Side-chain substitutions in a minibinder against an ASCH domain protein

The target was an ASCH domain-containing protein from Campylobacterales.

Target sequence: MFGKMKDKALTAGAKMAVNSKIKGYGEMLKLNLDSKNRCIEIEVMLDGEKETLEVTVERYELSEEDGKNFLKLHGIKTSRAWIDVVTASYLEGRAFEIPAEYVKMLKIVI

Starting binder sequence: QDNLSGGPGRARRVMRALIFTFEVLAIFLLVADNGDDNGEAARLSARIVPLKVAEQEKEEAEEAENN

A model of the two together, with the target as the first chain:
Amino acid sequence: MFGKMKDKALTAGAKMAVNSKIKGYGEMLKLNLDSKNRCIEIEVMLDGEKETLEVTVERYELSEEDGKNFLKLHGIKTSRAWIDVVTASYLEGRAFEIPAEYVKMLKIVI
Amino acid sequence: QDNLSGGPGRARRVMRALIFTFEVLAIFLLVADNGDDNGEAARLSARIVPLKVAEQEKEEAEEAENN
Repeated sequence: MFGKMKDKALTAGAKMAVNSKIKGYGEMLKLNLDSKNRCIEIEVMLDGEKETLEVTVERYELSEEDGKNFLKLHGIKTSRAWIDVVTASYLEGRAFEIPAEYVKMLKIVI
Repeated sequence: QDNLSGGPGRARRVMRALIFTFEVLAIFLLVADNGDDNGEAARLSARIVPLKVAEQEKEEAEEAENN
């Protein structure tokens, strides 16, 4: 299926980009992007922790408002109860703005 | 600040790491939503990661093409 191949290519690039961005905080060990079902699974090892942190997003949404693109996350669950509480309060339903300069840069590379 | 672990400092670091993670993932997910051609998303992914070293690889690629 094209969706599965696309997700694998995106997973490889995204994992590397995430690791670069979160250098100093931790390392992403596993990433599963399912663009067909609109769900995400990640596993990160954060600096100072003994066990990996698993995070699942049951559904994500992409939206556009006033020429800006946003990502919203729904059904966020983690492998740590205290992180579940914090993510439910601060990340659930949050619109992550995608900076327009990144979008332009990506289109140029294509 | 000496908060390497525990308490509010730990929660803040964890949340910051997750926010950065999803900010980066949002870019790739947007590309997937817009790019429906074969390899378009893969080419973007392959080029985004090396942007940090693009200057070196660009220099090497130019030398290889100058034949």

All structures and effects on binding described here were computed predictions, not measurements.

The first step changed the binder's R to M at position 10, L to D at 25 and A to V at 41. Set against the starting design, the variant's predicted binding was inferior. Originally, R10 formed a salt bridge with target E49, L25 lay against target V18 and L31, and A41 touched target L10. The variant could not be placed reliably. Burying a carboxylate among hydrocarbon side chains was a plausible cause, though not isolated. The starting design remained the parent, the best design so far and the basis for the next variant.

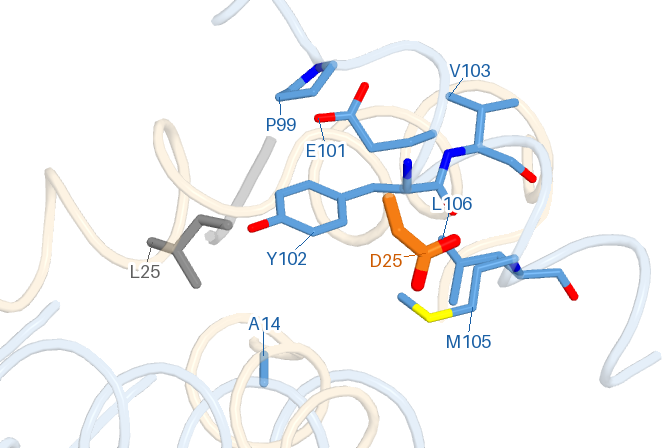
L to D at position 25, laid onto the parent's pose, with the old side chain gray, the new one orange and target residues, including A14, Y102 and L106, blue. The close-ups each come from a single predicted structure, whose polar contacts are dashed; a bond that most other predictions lack is treated as absent in the text.

The second step combined F to Y at position 20, D to E at 33 and L to T at 44. No appreciable change in binding was predicted. Positions 20 and 33 kept their partners, while the shorter T44, on the second helix, retained target V109 but lost L106 and I110. As with any tie, the parent was kept.

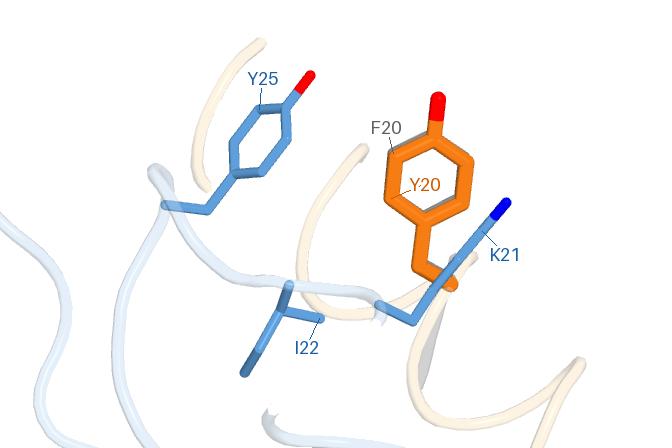
F to Y at position 20, with target K21, I22 and Y25.

With A to L at position 11 and R to S at 16, the next variant was expected to keep the parent's affinity. On the first helix, residue 11 exchanged target W82 for V86, and serine still touched target Y25, suggesting that this contact did not need a long, charged side chain.

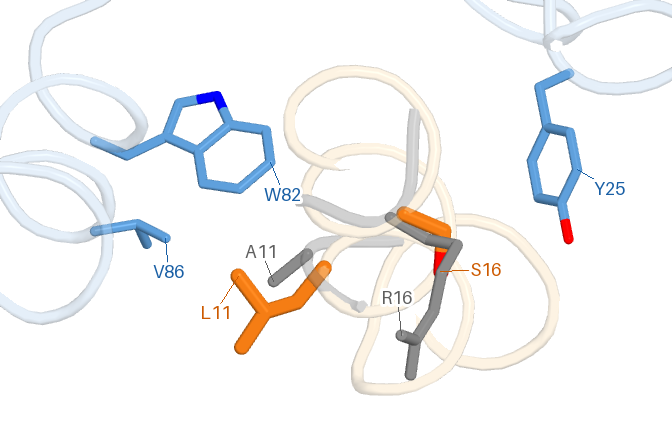
A to L at position 11 and R to S at 16, with target Y25, W82 and V86.

Bearing G to V at position 35, the binder was predicted to bind far more strongly. In the loop between the helices, glycine had only grazed target K6. Valine made a backbone hydrogen bond to it and rested against target I110, while binder I19 and E23 gained contacts. A branched residue probably both restrained the loop and supplied nonpolar surface. This variant became the parent.

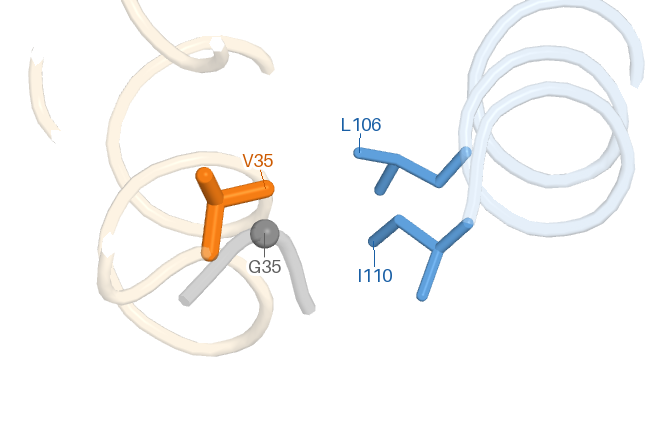
G to V at position 35, with target L106 and I110.

Next, F to R at position 20 with N to P at 38 seemed to enhance predicted affinity. R20 preserved the contact with target Y25 and added a hydrogen bond to the backbone of target K21. P38 met target M5 and K6 as asparagine had, and may have steadied the start of the second helix. Either could have been responsible, and both were carried forward.

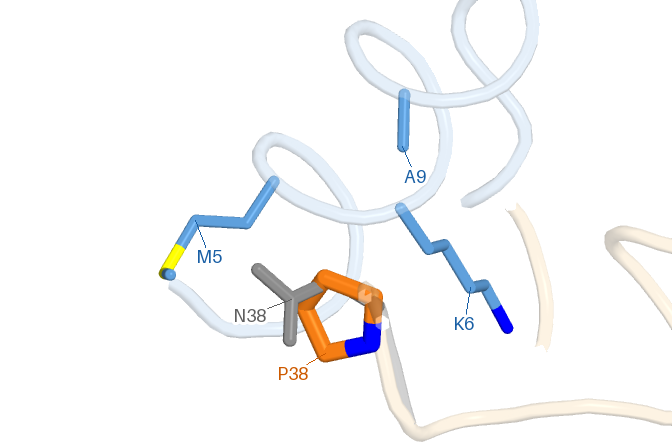
N to P at position 38, with target M5, K6 and A9.

The sixth step paired R to M at position 10 with V to F at 35, and modelled binding was inferior to the parent's. Methionine stayed against target W82 but gave up the salt bridge to E49. F35 kept the backbone hydrogen bond and reached target V109 and I110, while binder N34 lost its contact with I110. The missing ion pair or the bulkier loop could have accounted for the decline.

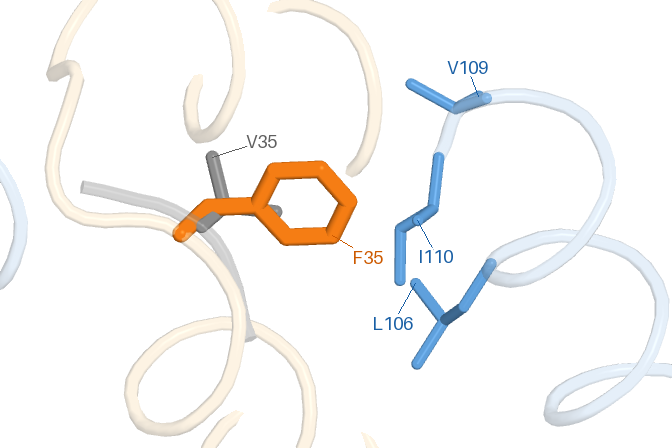
V to F at position 35, with target L106, V109 and I110.

For G to L at position 7, F to Y at 22 and E to D at 60, the computed change in binding was an increase. L7 brought a previously unengaged loop position onto target V86 and Y90. Y22 occupied the same hydrophobic pocket as phenylalanine, lined by target I40, V57, L73 and F96, and also reached I42. D60 maintained the salt bridge to target K23. Broader nonpolar contact was a likely explanation, and all three substitutions passed into the parent.

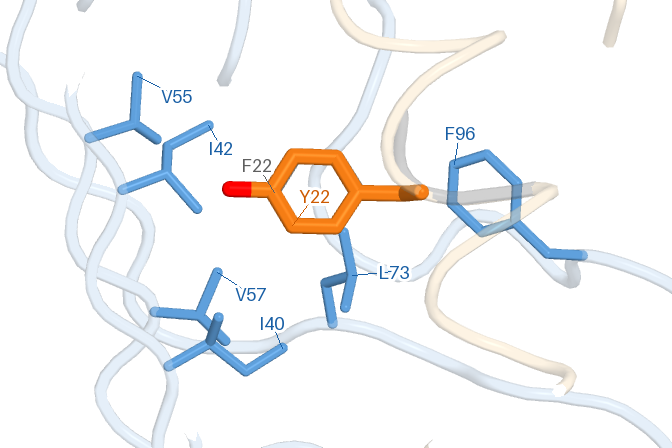
F to Y at position 22, with target I40, I42, V57, L73 and F96.

The variant with A to M at position 32 and E to D at 59 was expected to lose affinity. Methionine added contacts with target D7, L10, L33 and S35, whereas aspartate, one methylene shorter than glutamate, lost the salt bridge to target K21. That loss may have outweighed the added surface, or methionine may have crowded its site.

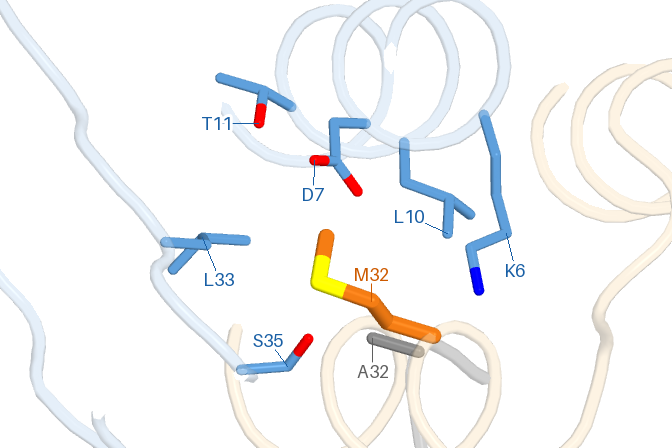
A to M at position 32, with target K6, D7, L10, L33 and S35.

Carrying R to N at position 16, the binder bound with essentially unchanged predicted strength. Asparagine lay against target Y25, as arginine and serine had, pointing again to a tolerant position.

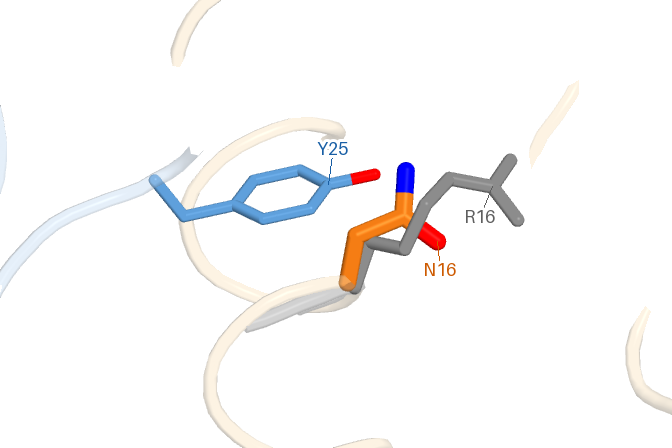
R to N at position 16, with target Y25.

In the tenth step, I to L at position 19 and N to W at 34 appeared to leave computed affinity intact. Leucine met the same target residues as its isomer: L91, R94 and F96. Tryptophan extended beyond target I110 to V103, L106 and K107. The contacts did not explain why this larger footprint brought no benefit, and neither substitution was retained.

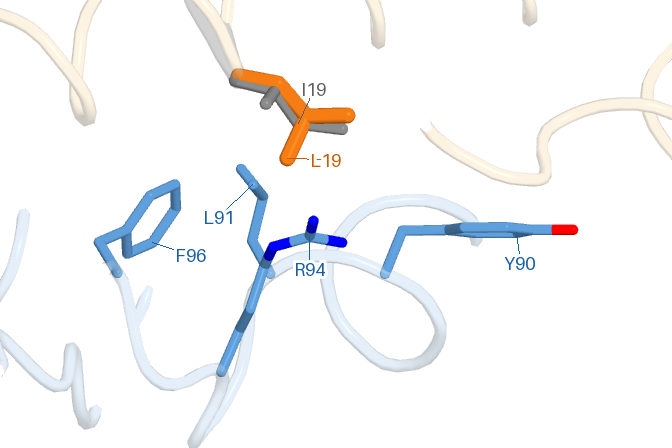
I to L at position 19, with target Y90, L91, R94 and F96.

When V to S at position 49 was compared with the parent, predicted binding was inferior. Valine, on the second helix, had fitted against G13 and M16 of a target helix. Serine hydrogen-bonded to the G13 backbone but no longer reached M16. A hydroxyl must shed water to enter an interface, and the new bond probably did not repay that cost and the lost nonpolar contact.

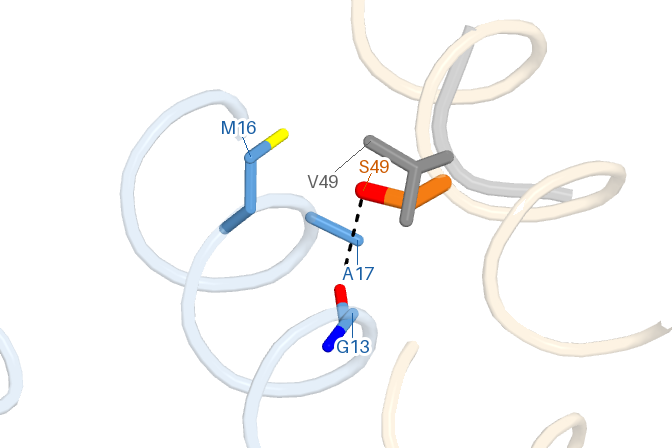
V to S at position 49, with target G13, M16 and A17.

For I to Y at position 19 with Q to W at 56, the predicted change in binding was a large decrease. Y19 kept isoleucine's partners and added a hydrogen bond to the backbone of target Y90. W56 spread over target A17, S20 and K21 but forfeited glutamine's hydrogen bond to K21. Binder M15, L51 and K52 each lost a contact, suggesting that one or both rings disturbed the surrounding fit.

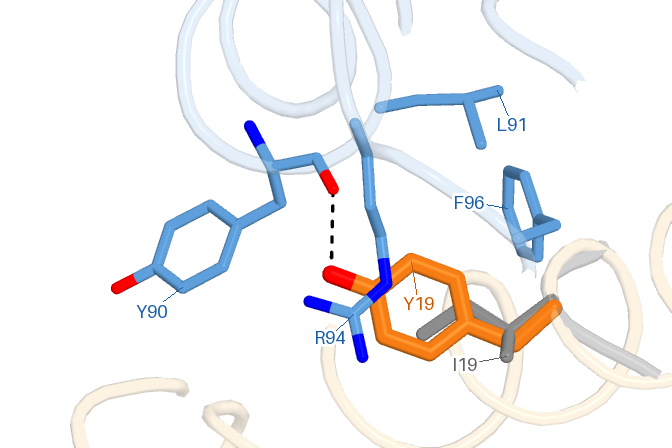
I to Y at position 19, with target Y90, L91, R94 and F96.

The variant with Y to R at position 22 and Q to R at 56 was expected to match the parent's affinity. R22 kept target L73 and F96 and gained L91, but left I40, I42 and V57. R56 hydrogen-bonded to the target backbone at S20, K21 and K23, near a helix end where exposed carbonyls suit a cationic donor. A gain there may have masked a loss in the pocket. The parent stayed.

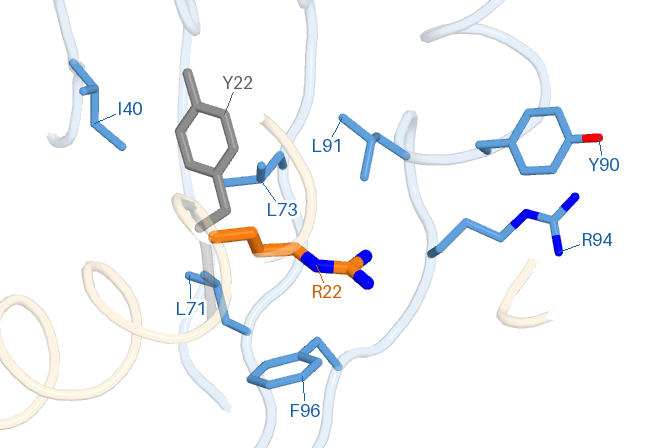
Y to R at position 22, with target I40, L73, L91 and F96.

On its own, K to Y at position 52 seemed to diminish predicted affinity sharply. Tyrosine touched the same target residues, A17, K21 and Y102, and removed a positive charge from beside K21. However, binder Q56, one helical turn away, lost both its hydrogen bond and its packing with that lysine. The rigid ring may have disrupted an arrangement that the flexible side chain allowed.

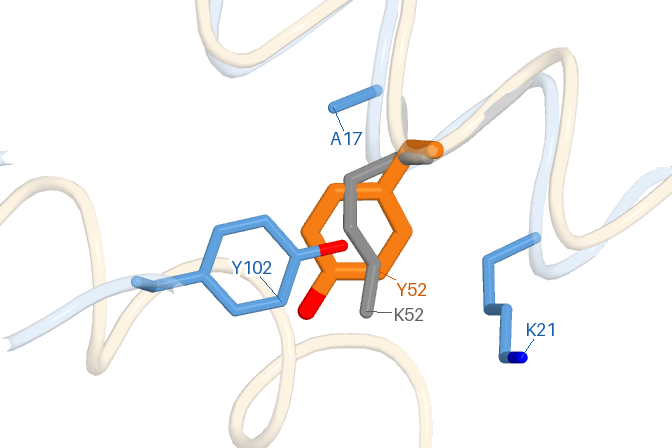
K to Y at position 52, with target A17, K21 and Y102.

With D to E at position 33, modelled binding was indistinguishable from the parent's. Both acids formed a salt bridge with target R38 and touched L62, so chain length appeared to matter little here, in agreement with the second step.

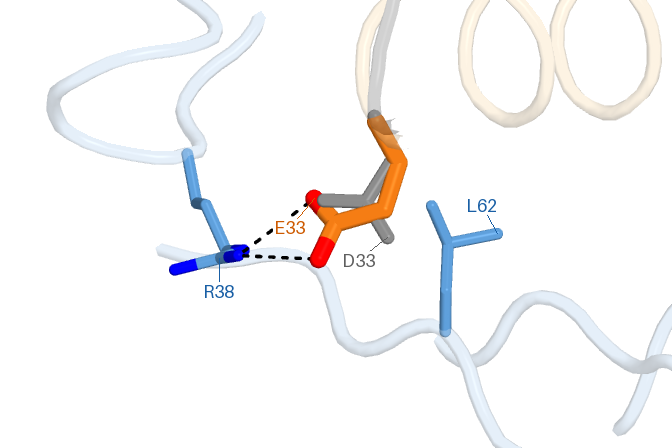
D to E at position 33, with target R38 and L62.

The sixteenth step combined F to N at position 28, E to F at 40 and Q to W at 56, and computed binding decreased greatly. F28 had covered target L10, G13, A14 and A17, a helical face whose small residues left room for a ring. Asparagine reached only A14. F40 still touched target V109, W56 now bonded to target K21 through its own backbone, and binder R20 lost its hydrogen bond. Uncovering the helical face probably contributed, although W56 had also featured in an earlier large decline.

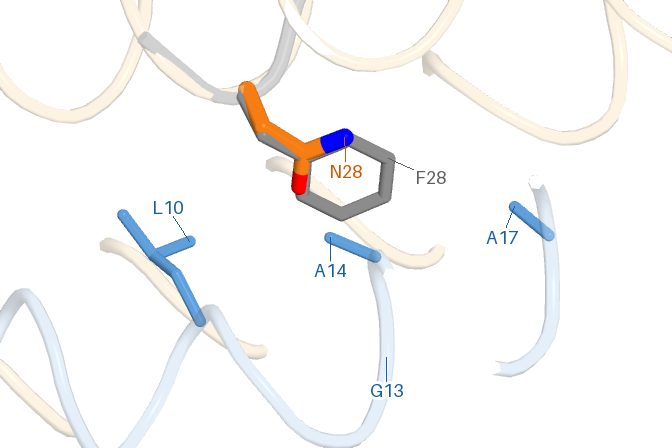
F to N at position 28, with target L10, G13, A14 and A17.

The best design was the parent established in the seventh step, predicted to bind far more strongly than the start and with a confidently modelled interface. It carried G to L at position 7, F to R at 20, F to Y at 22, G to V at 35, N to P at 38 and E to D at 60.

Final binder sequence: QDNLSGLPGRARRVMRALIRTYEVLAIFLLVADNVDDPGEAARLSARIVPLKVAEQEKEDAEEAENN

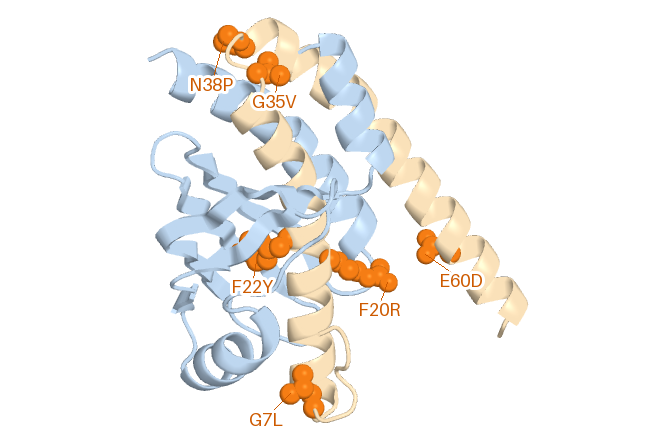
The whole final complex, with the target pale blue, the binder pale orange and side chains that differ from the start as orange spheres.

Against this target, the predictions favored a binder whose first helix presented a largely hydrophobic face: an aromatic ring at 22 in the pocket around target I40 and F96, leucines at 18, 25 and 29, an aliphatic residue at 19, and phenylalanine at 28 over target G13 and A14. These preferences rested on contacts or combined substitutions, as did those for leucine at 7, arginine at 20 and proline at 38. Single substitutions gave firmer support to valine over glycine at 35, valine over serine at 49 and lysine over tyrosine at 52.

Around that core, the favored design paired binder R10 with target E49, placed acids at 33, 59 and 60 against target R38, K21 and K23, and offered a flexible hydrogen-bonding side chain at 56. Binder position 16 tolerated smaller polar residues, and 33 accepted either acid. The predictions disfavored variants that put small polar or acidic groups at 25, 28 or 49, broke the salt bridges at 10 or 59, or set aromatic rings at 52 or 56 beside target K21, even when new contacts appeared.